# Helix and strand contacts in a galectin minibinder

The starting design was a 75-residue minibinder that laid its first helix and second strand against a galectin from Channa argus.

Target sequence: MLKTTFRAGQTLTIGGVPTLKAEDFSVNICTDDNNIALHVNPRFQYHDDKKKVVFNSCQGGSWEQEIREGEFPFFHGTEFKIVIKFNGKDFVVTFSDGTNVVFLNRIGLEEYPFINIHGDCSITSFNIV

Starting binder sequence: MIERIEVTIFSDDEDEDYDFIASFAEQLAENASSERNEDPIIDVTNEGKKYRLDVSVEVLDEKRADATVFVERLN

On the binder's helix, F20 and F24 rested against target F126, with F20 also reaching T4 and F24 reaching L2. Binder S23, Q27 and N31 made hydrogen bonds, S23 to the backbone of target K3 and the other two to the backbone of I117. On the strand, binder D43 and T45 paired backbone to backbone with target F126. Just beyond them, binder N46 hydrogen-bonded to target T4, and binder E47 formed a salt bridge with target R7.

Every structure and every judgment about binding here came from computation, not from experiment. Each variant was built from and compared with the working design, meaning the best one up to that point.

## The middle of the helix

The first variant carried F24M and was less likely to bind, by the model. Methionine met the same target residues as phenylalanine, L2 and F126. Elsewhere, binder D19 gained contact with target K3 and binder I42 with T124, while binder Q27 stopped nestling against I117. A flexible chain probably filled the space beside F126 less well than a flat ring.

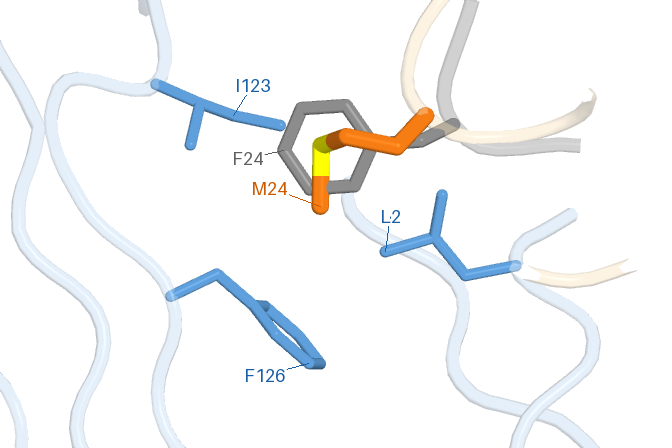
F24M near target L2, I123 and F126, with the old side chain in gray, the new one in orange and target residues in blue. Throughout, dashed lines are the polar contacts of just the one model drawn; only those that persist from model to model count as bonds in the text.

Combining F24M with Q27W and P40Y also had a negative predicted effect. Binder Q27 had lain against target L2 and I117 and hydrogen-bonded to N116 and the I117 backbone, while loop residue P40 had only grazed I123. The variant could not be placed reliably, so its contacts were unknown. F24M had been unfavorable alone, and the part played by the two added rings could not be separated.

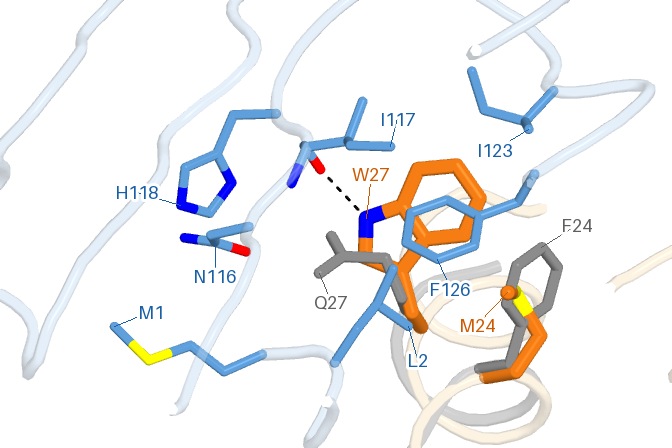
Q27W and F24M among target residues including L2, N116, I117 and F126.

## The strand and its flanking loops

E47D made no appreciable difference to predicted binding and was not kept. The binder's glutamate had formed a salt bridge with target R7, whereas aspartate, one carbon shorter, only brushed it. This suggested that the bridge contributed little.

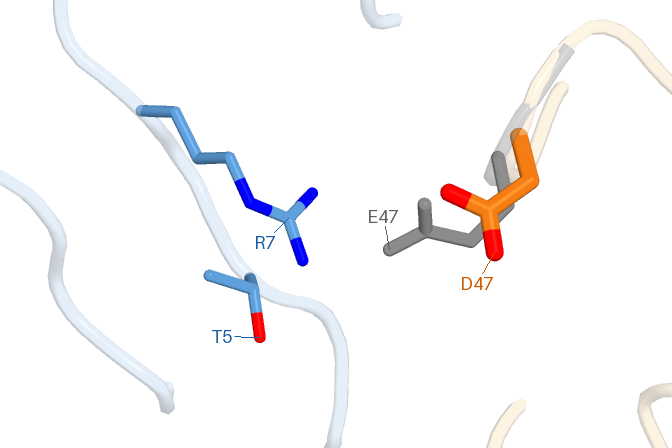
E47D beside target T5 and R7.

V44P was predicted to be severely damaging. Binder V44 had made only light contact with target F126 and N127, but it sat between D43 and T45, whose backbones paired with the target. The variant had no dependable pose. Proline lacks an amide hydrogen and restricts the backbone, so it probably distorted the strand needed for that pairing.

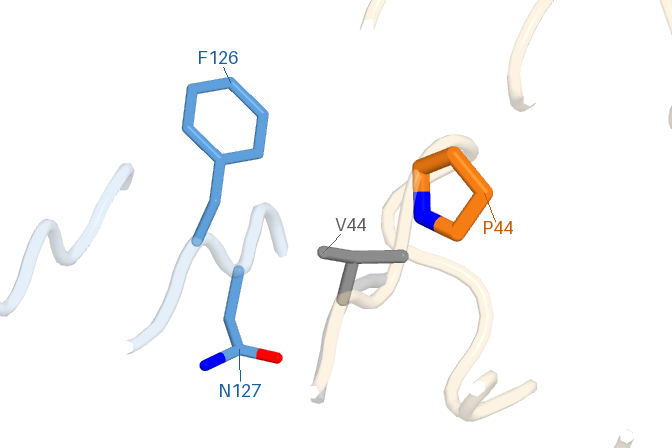
V44P, laid onto the earlier design's pose, with target F126 and N127.

F20Y, Q27R and E38D together were expected to hurt badly. Binder F20 had rested against target T4 and F126, Q27 had bridged L2, N116 and I117, and loop residue E38 had made no lasting contact. No trustworthy placement emerged. A hydroxyl or a positive charge may have been poorly accommodated among nonpolar neighbors, but no single substitution could be blamed.

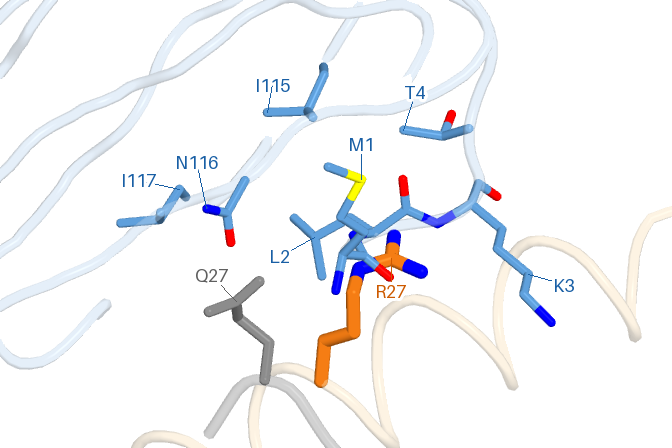
Q27R, laid onto the earlier design's pose, near target L2, N116 and I117.

## Along the helix face

With N31L, the model found the binder more likely to bind. Asparagine had hydrogen-bonded to the backbone of target I117. Leucine gave up that bond and settled against I117, H118 and I123. Binder F24 and L28 also gained contact with I123, and binder I42 with T124.

An interface hydrogen bond largely replaces one made with water, so its net value can be small. Covering the target's two isoleucines with a nonpolar side chain was probably worth more. N31L entered the working design.

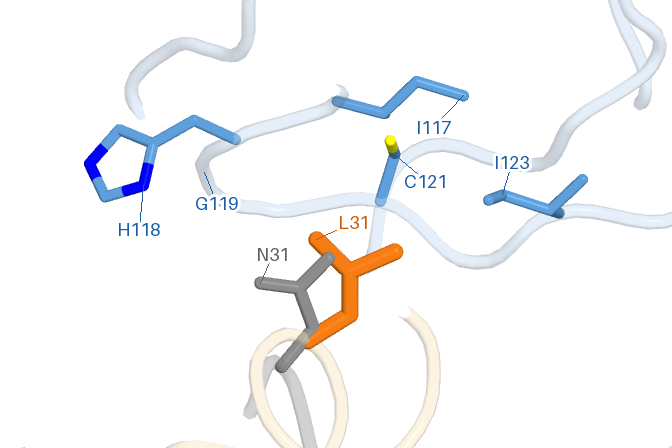
N31L with target I117, H118 and I123.

The predicted effect of F20L, S23I and I42V was strongly negative. Leucine removed the ring that had met target T4 and F126. Isoleucine removed the hydroxyl of binder S23, which had sat against L2 and K3 and bonded to the K3 backbone. Valine shortened the binder side chain beside T124 and S125. With three changes and no reliable pose, the cause remained unresolved.

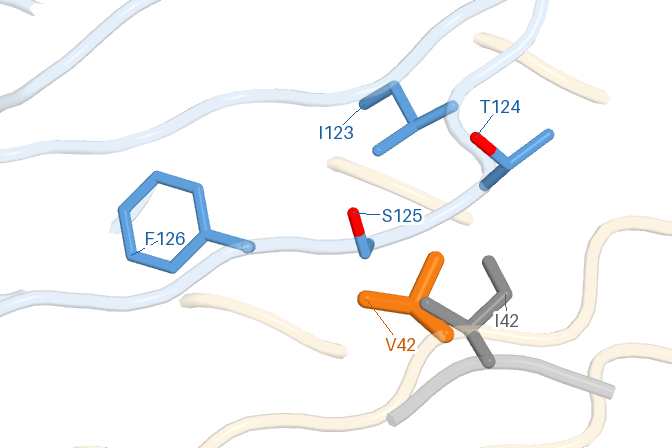
I42V, laid onto the earlier design's pose, beside target I123, T124, S125 and F126.

L31Y was expected to hurt greatly. The binder's leucine had fitted against target I117, H118 and I123, and the tyrosine variant could not be positioned with confidence. Both asparagine and leucine had been accommodated here, so the longer, rigid ring was plausibly too large.

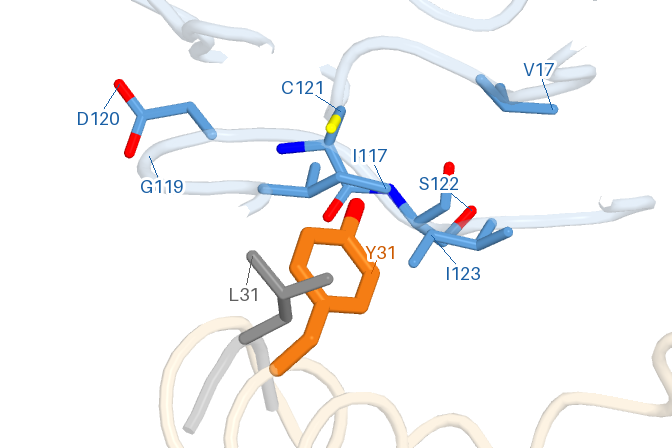
L31Y, laid onto the earlier design's pose, near target I117, G119, D120 and I123.

F24Y left the binder far less likely to bind, by the model. Binder F24 now lay among target L2, I123 and F126, all nonpolar, and the variant's placement was uncertain. Tyrosine adds only a hydroxyl, but that group needs both room and a hydrogen-bond partner, and this patch may have offered neither.

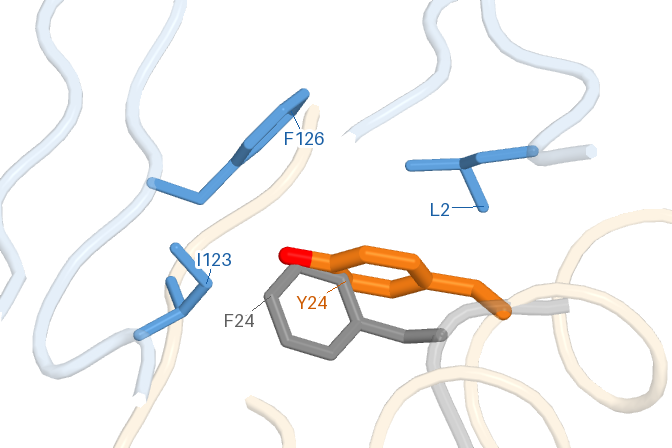
F24Y with target L2, I123 and F126.

For L28A, the predicted effect was large and negative. Binder L28 had leaned on target I123, and alanine kept no consistent contact with the target. On the strand, binder T45 switched from its side chain to its backbone in bonding to the I128 backbone. Trimming the leucine likely left a gap beside I123, and may also have weakened the binder's own support for its helix.

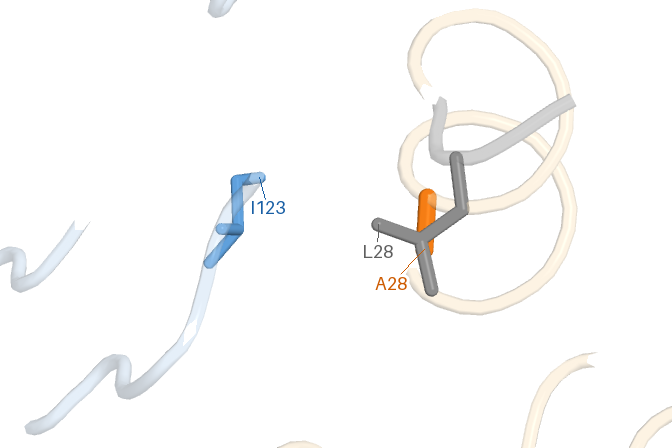
L28A opposite target I123.

F24W was predicted to be highly damaging. Tryptophan replaced the ring lying against target L2, I123 and F126, and the model settled on no convincing arrangement. Methionine, tyrosine and tryptophan had now all fared worse than phenylalanine at binder position 24, suggesting a site selective for shape as well as nonpolar character.

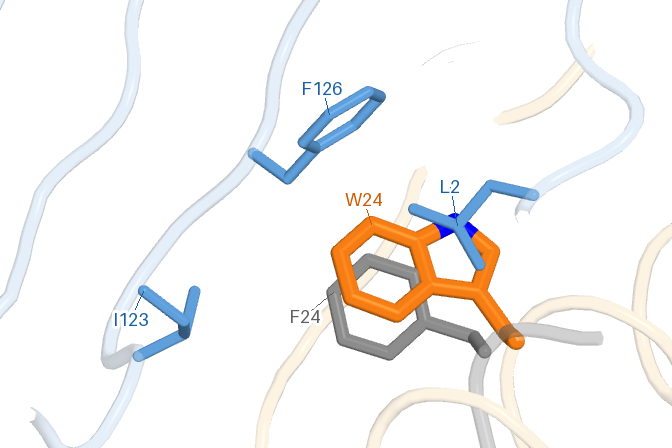
F24W among target L2, I123 and F126.

F20H made binding much less likely in the model. The binder's phenylalanine had covered target T4 and F126, while the histidine variant gave no secure pose. Histidine is aromatic but smaller and more polar, so it probably made a poorer cover for F126. This was the only variant that changed position 20 alone.

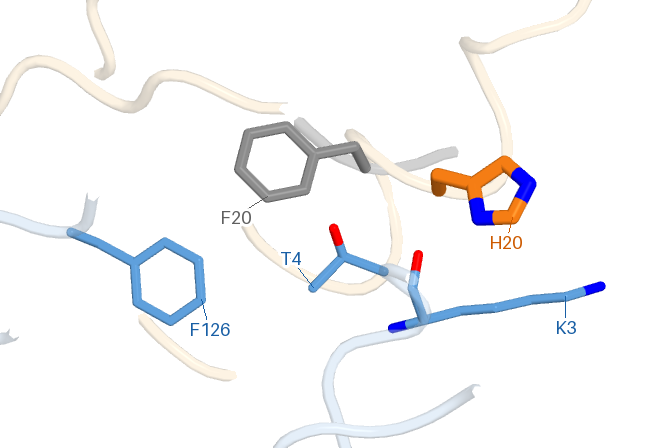
F20H near target K3, T4 and F126.

## The strand beside F126 and the loop beside T19

The predicted effect of V44R was sharply negative. In the working design, binder V44 sat against target F126, and with arginine the complex could not be modelled reliably. Valine is compact, nonpolar and well suited to a strand. A long, charged side chain probably fitted poorly, just as proline had probably failed to keep the strand's shape.

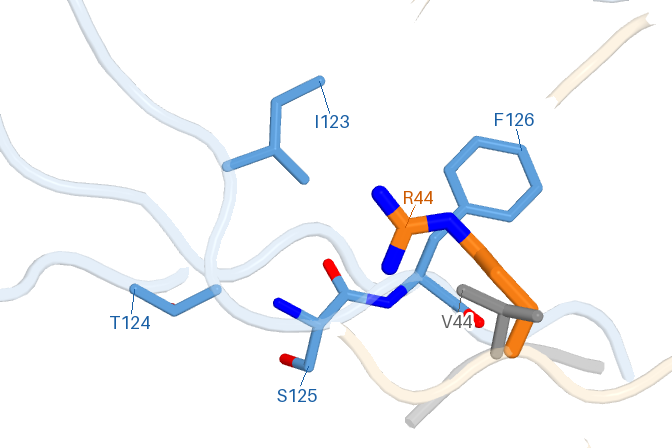
V44R, laid onto the earlier design's pose, with target I123, T124, S125 and F126.

A variant with F20W, L31Y and E35R was far less likely to bind, by the model. Binder F20 had met target T4 and F126, and L31 had met I117, H118 and I123. Loop residue E35 had touched and hydrogen-bonded to target T19 while lying near the like-charged D120. Arginine could in principle relieve that repulsion, but there was no credible pose to show it. L31Y alone had been strongly unfavorable, so the other two substitutions could not be judged.

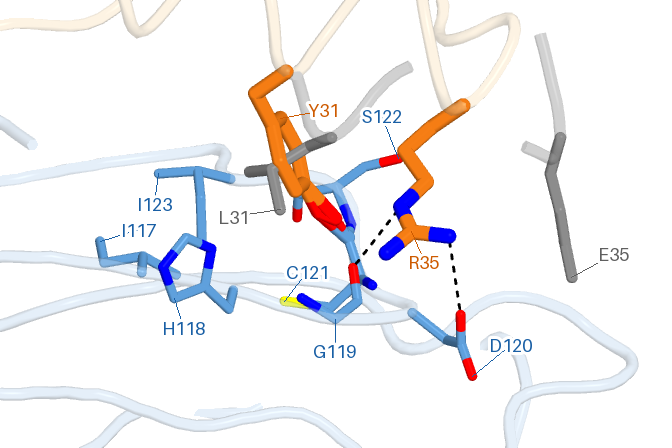
L31Y and E35R near target I117, H118, D120 and I123.

## The surfaces around I117 and T124

Q27M was predicted to be advantageous. The binder's glutamine had lain against target L2 and I117 and hydrogen-bonded to the I117 backbone. Methionine lost that bond but lay along L2, N116 and I117. Binder D19 gained contact with target K3 and binder F20 with L2, while F24 lost contact with I123.

Methionine has about the reach of glutamine without the polar amide, which likely suited the nonpolar side chains of L2 and I117. Tryptophan and arginine, tried here only in combinations, are both larger. Q27M joined N31L in the working design.

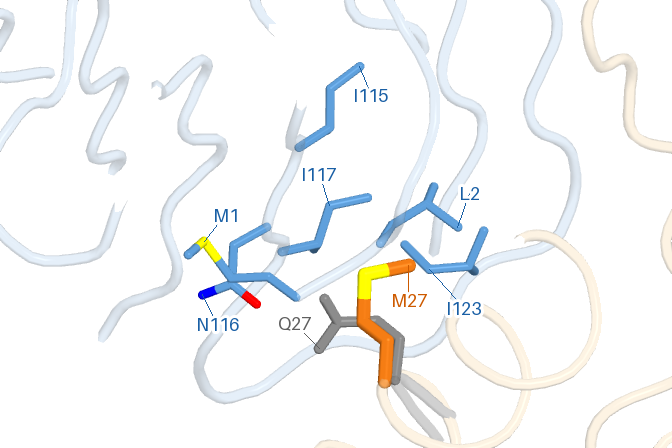
Q27M with target L2, N116 and I117.

E16V, D39E and I42V together had a positive predicted effect, and all three were kept. Binder loop positions 16 and 39 made no stable target contact before or after. Binder V42 retained the isoleucine's contacts with target T124 and S125 and added I123. Binder T45 gained backbone and side-chain hydrogen bonds to N127, and bonded to the I128 backbone through its own backbone instead of its side chain. Binder D19 lost contact with K3.

Closer strand pairing may explain the gain, but no substitution could be credited alone. I42V had also appeared in a strongly unfavorable variant with F20L and S23I, a reminder that a combination says little about its individual members.

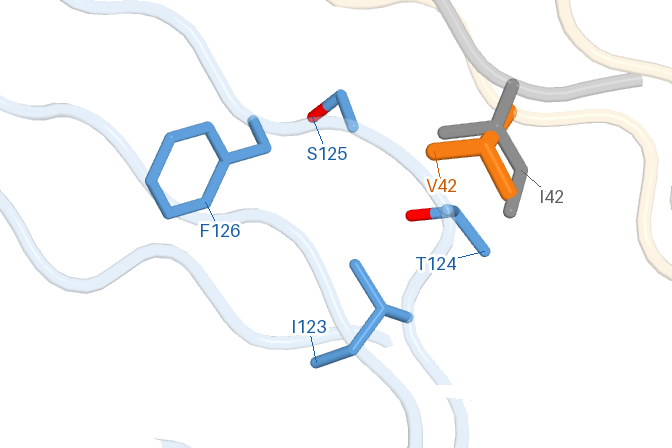
I42V beside target I123, T124, S125 and F126.

## The whole interface

That last variant was the best overall. It carried E16V, Q27M, N31L, D39E and I42V, had a confidently modelled interface, and was predicted to be far more likely to bind than the starting design.

Final binder sequence: MIERIEVTIFSDDEDVDYDFIASFAEMLAELASSERNEEPIVDVTNEGKKYRLDVSVEVLDEKRADATVFVERLN

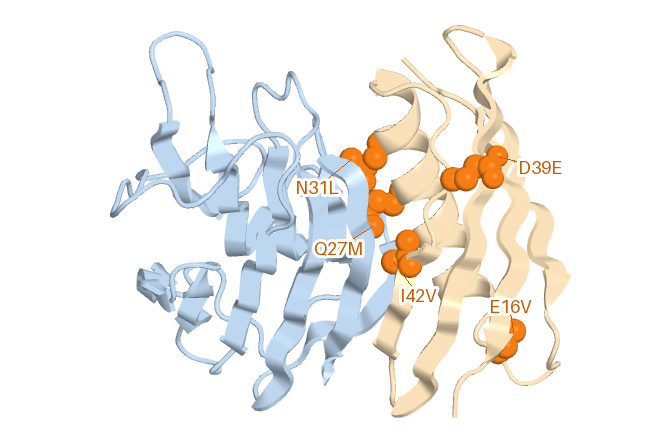
The final complex, with the target in pale blue, the binder in pale orange and side chains that differ from the start as orange spheres.

The predictions favored a closely fitted nonpolar helix face over target L2, I117, I123 and F126. On the binder, that meant phenylalanine at 20 and 24, methionine at 27, and leucine at 28 and 31. At 27 and 31, nonpolar contact was preferred even at the cost of hydrogen bonds to the I117 backbone. Binder S23 kept its bond to the K3 backbone, though it was never tested alone.

The favored design also paired the backbone of binder D43 and T45 with target T124, F126 and I128, alongside compact valines at 42 and 44. At the edge, binder N46 bonded to target T4, while the salt bridge from E47 to R7 appeared dispensable. The changes to avoid, by the model, were proline or arginine at 44, histidine at 20, methionine or a larger ring at 24, alanine at 28 and tyrosine at 31.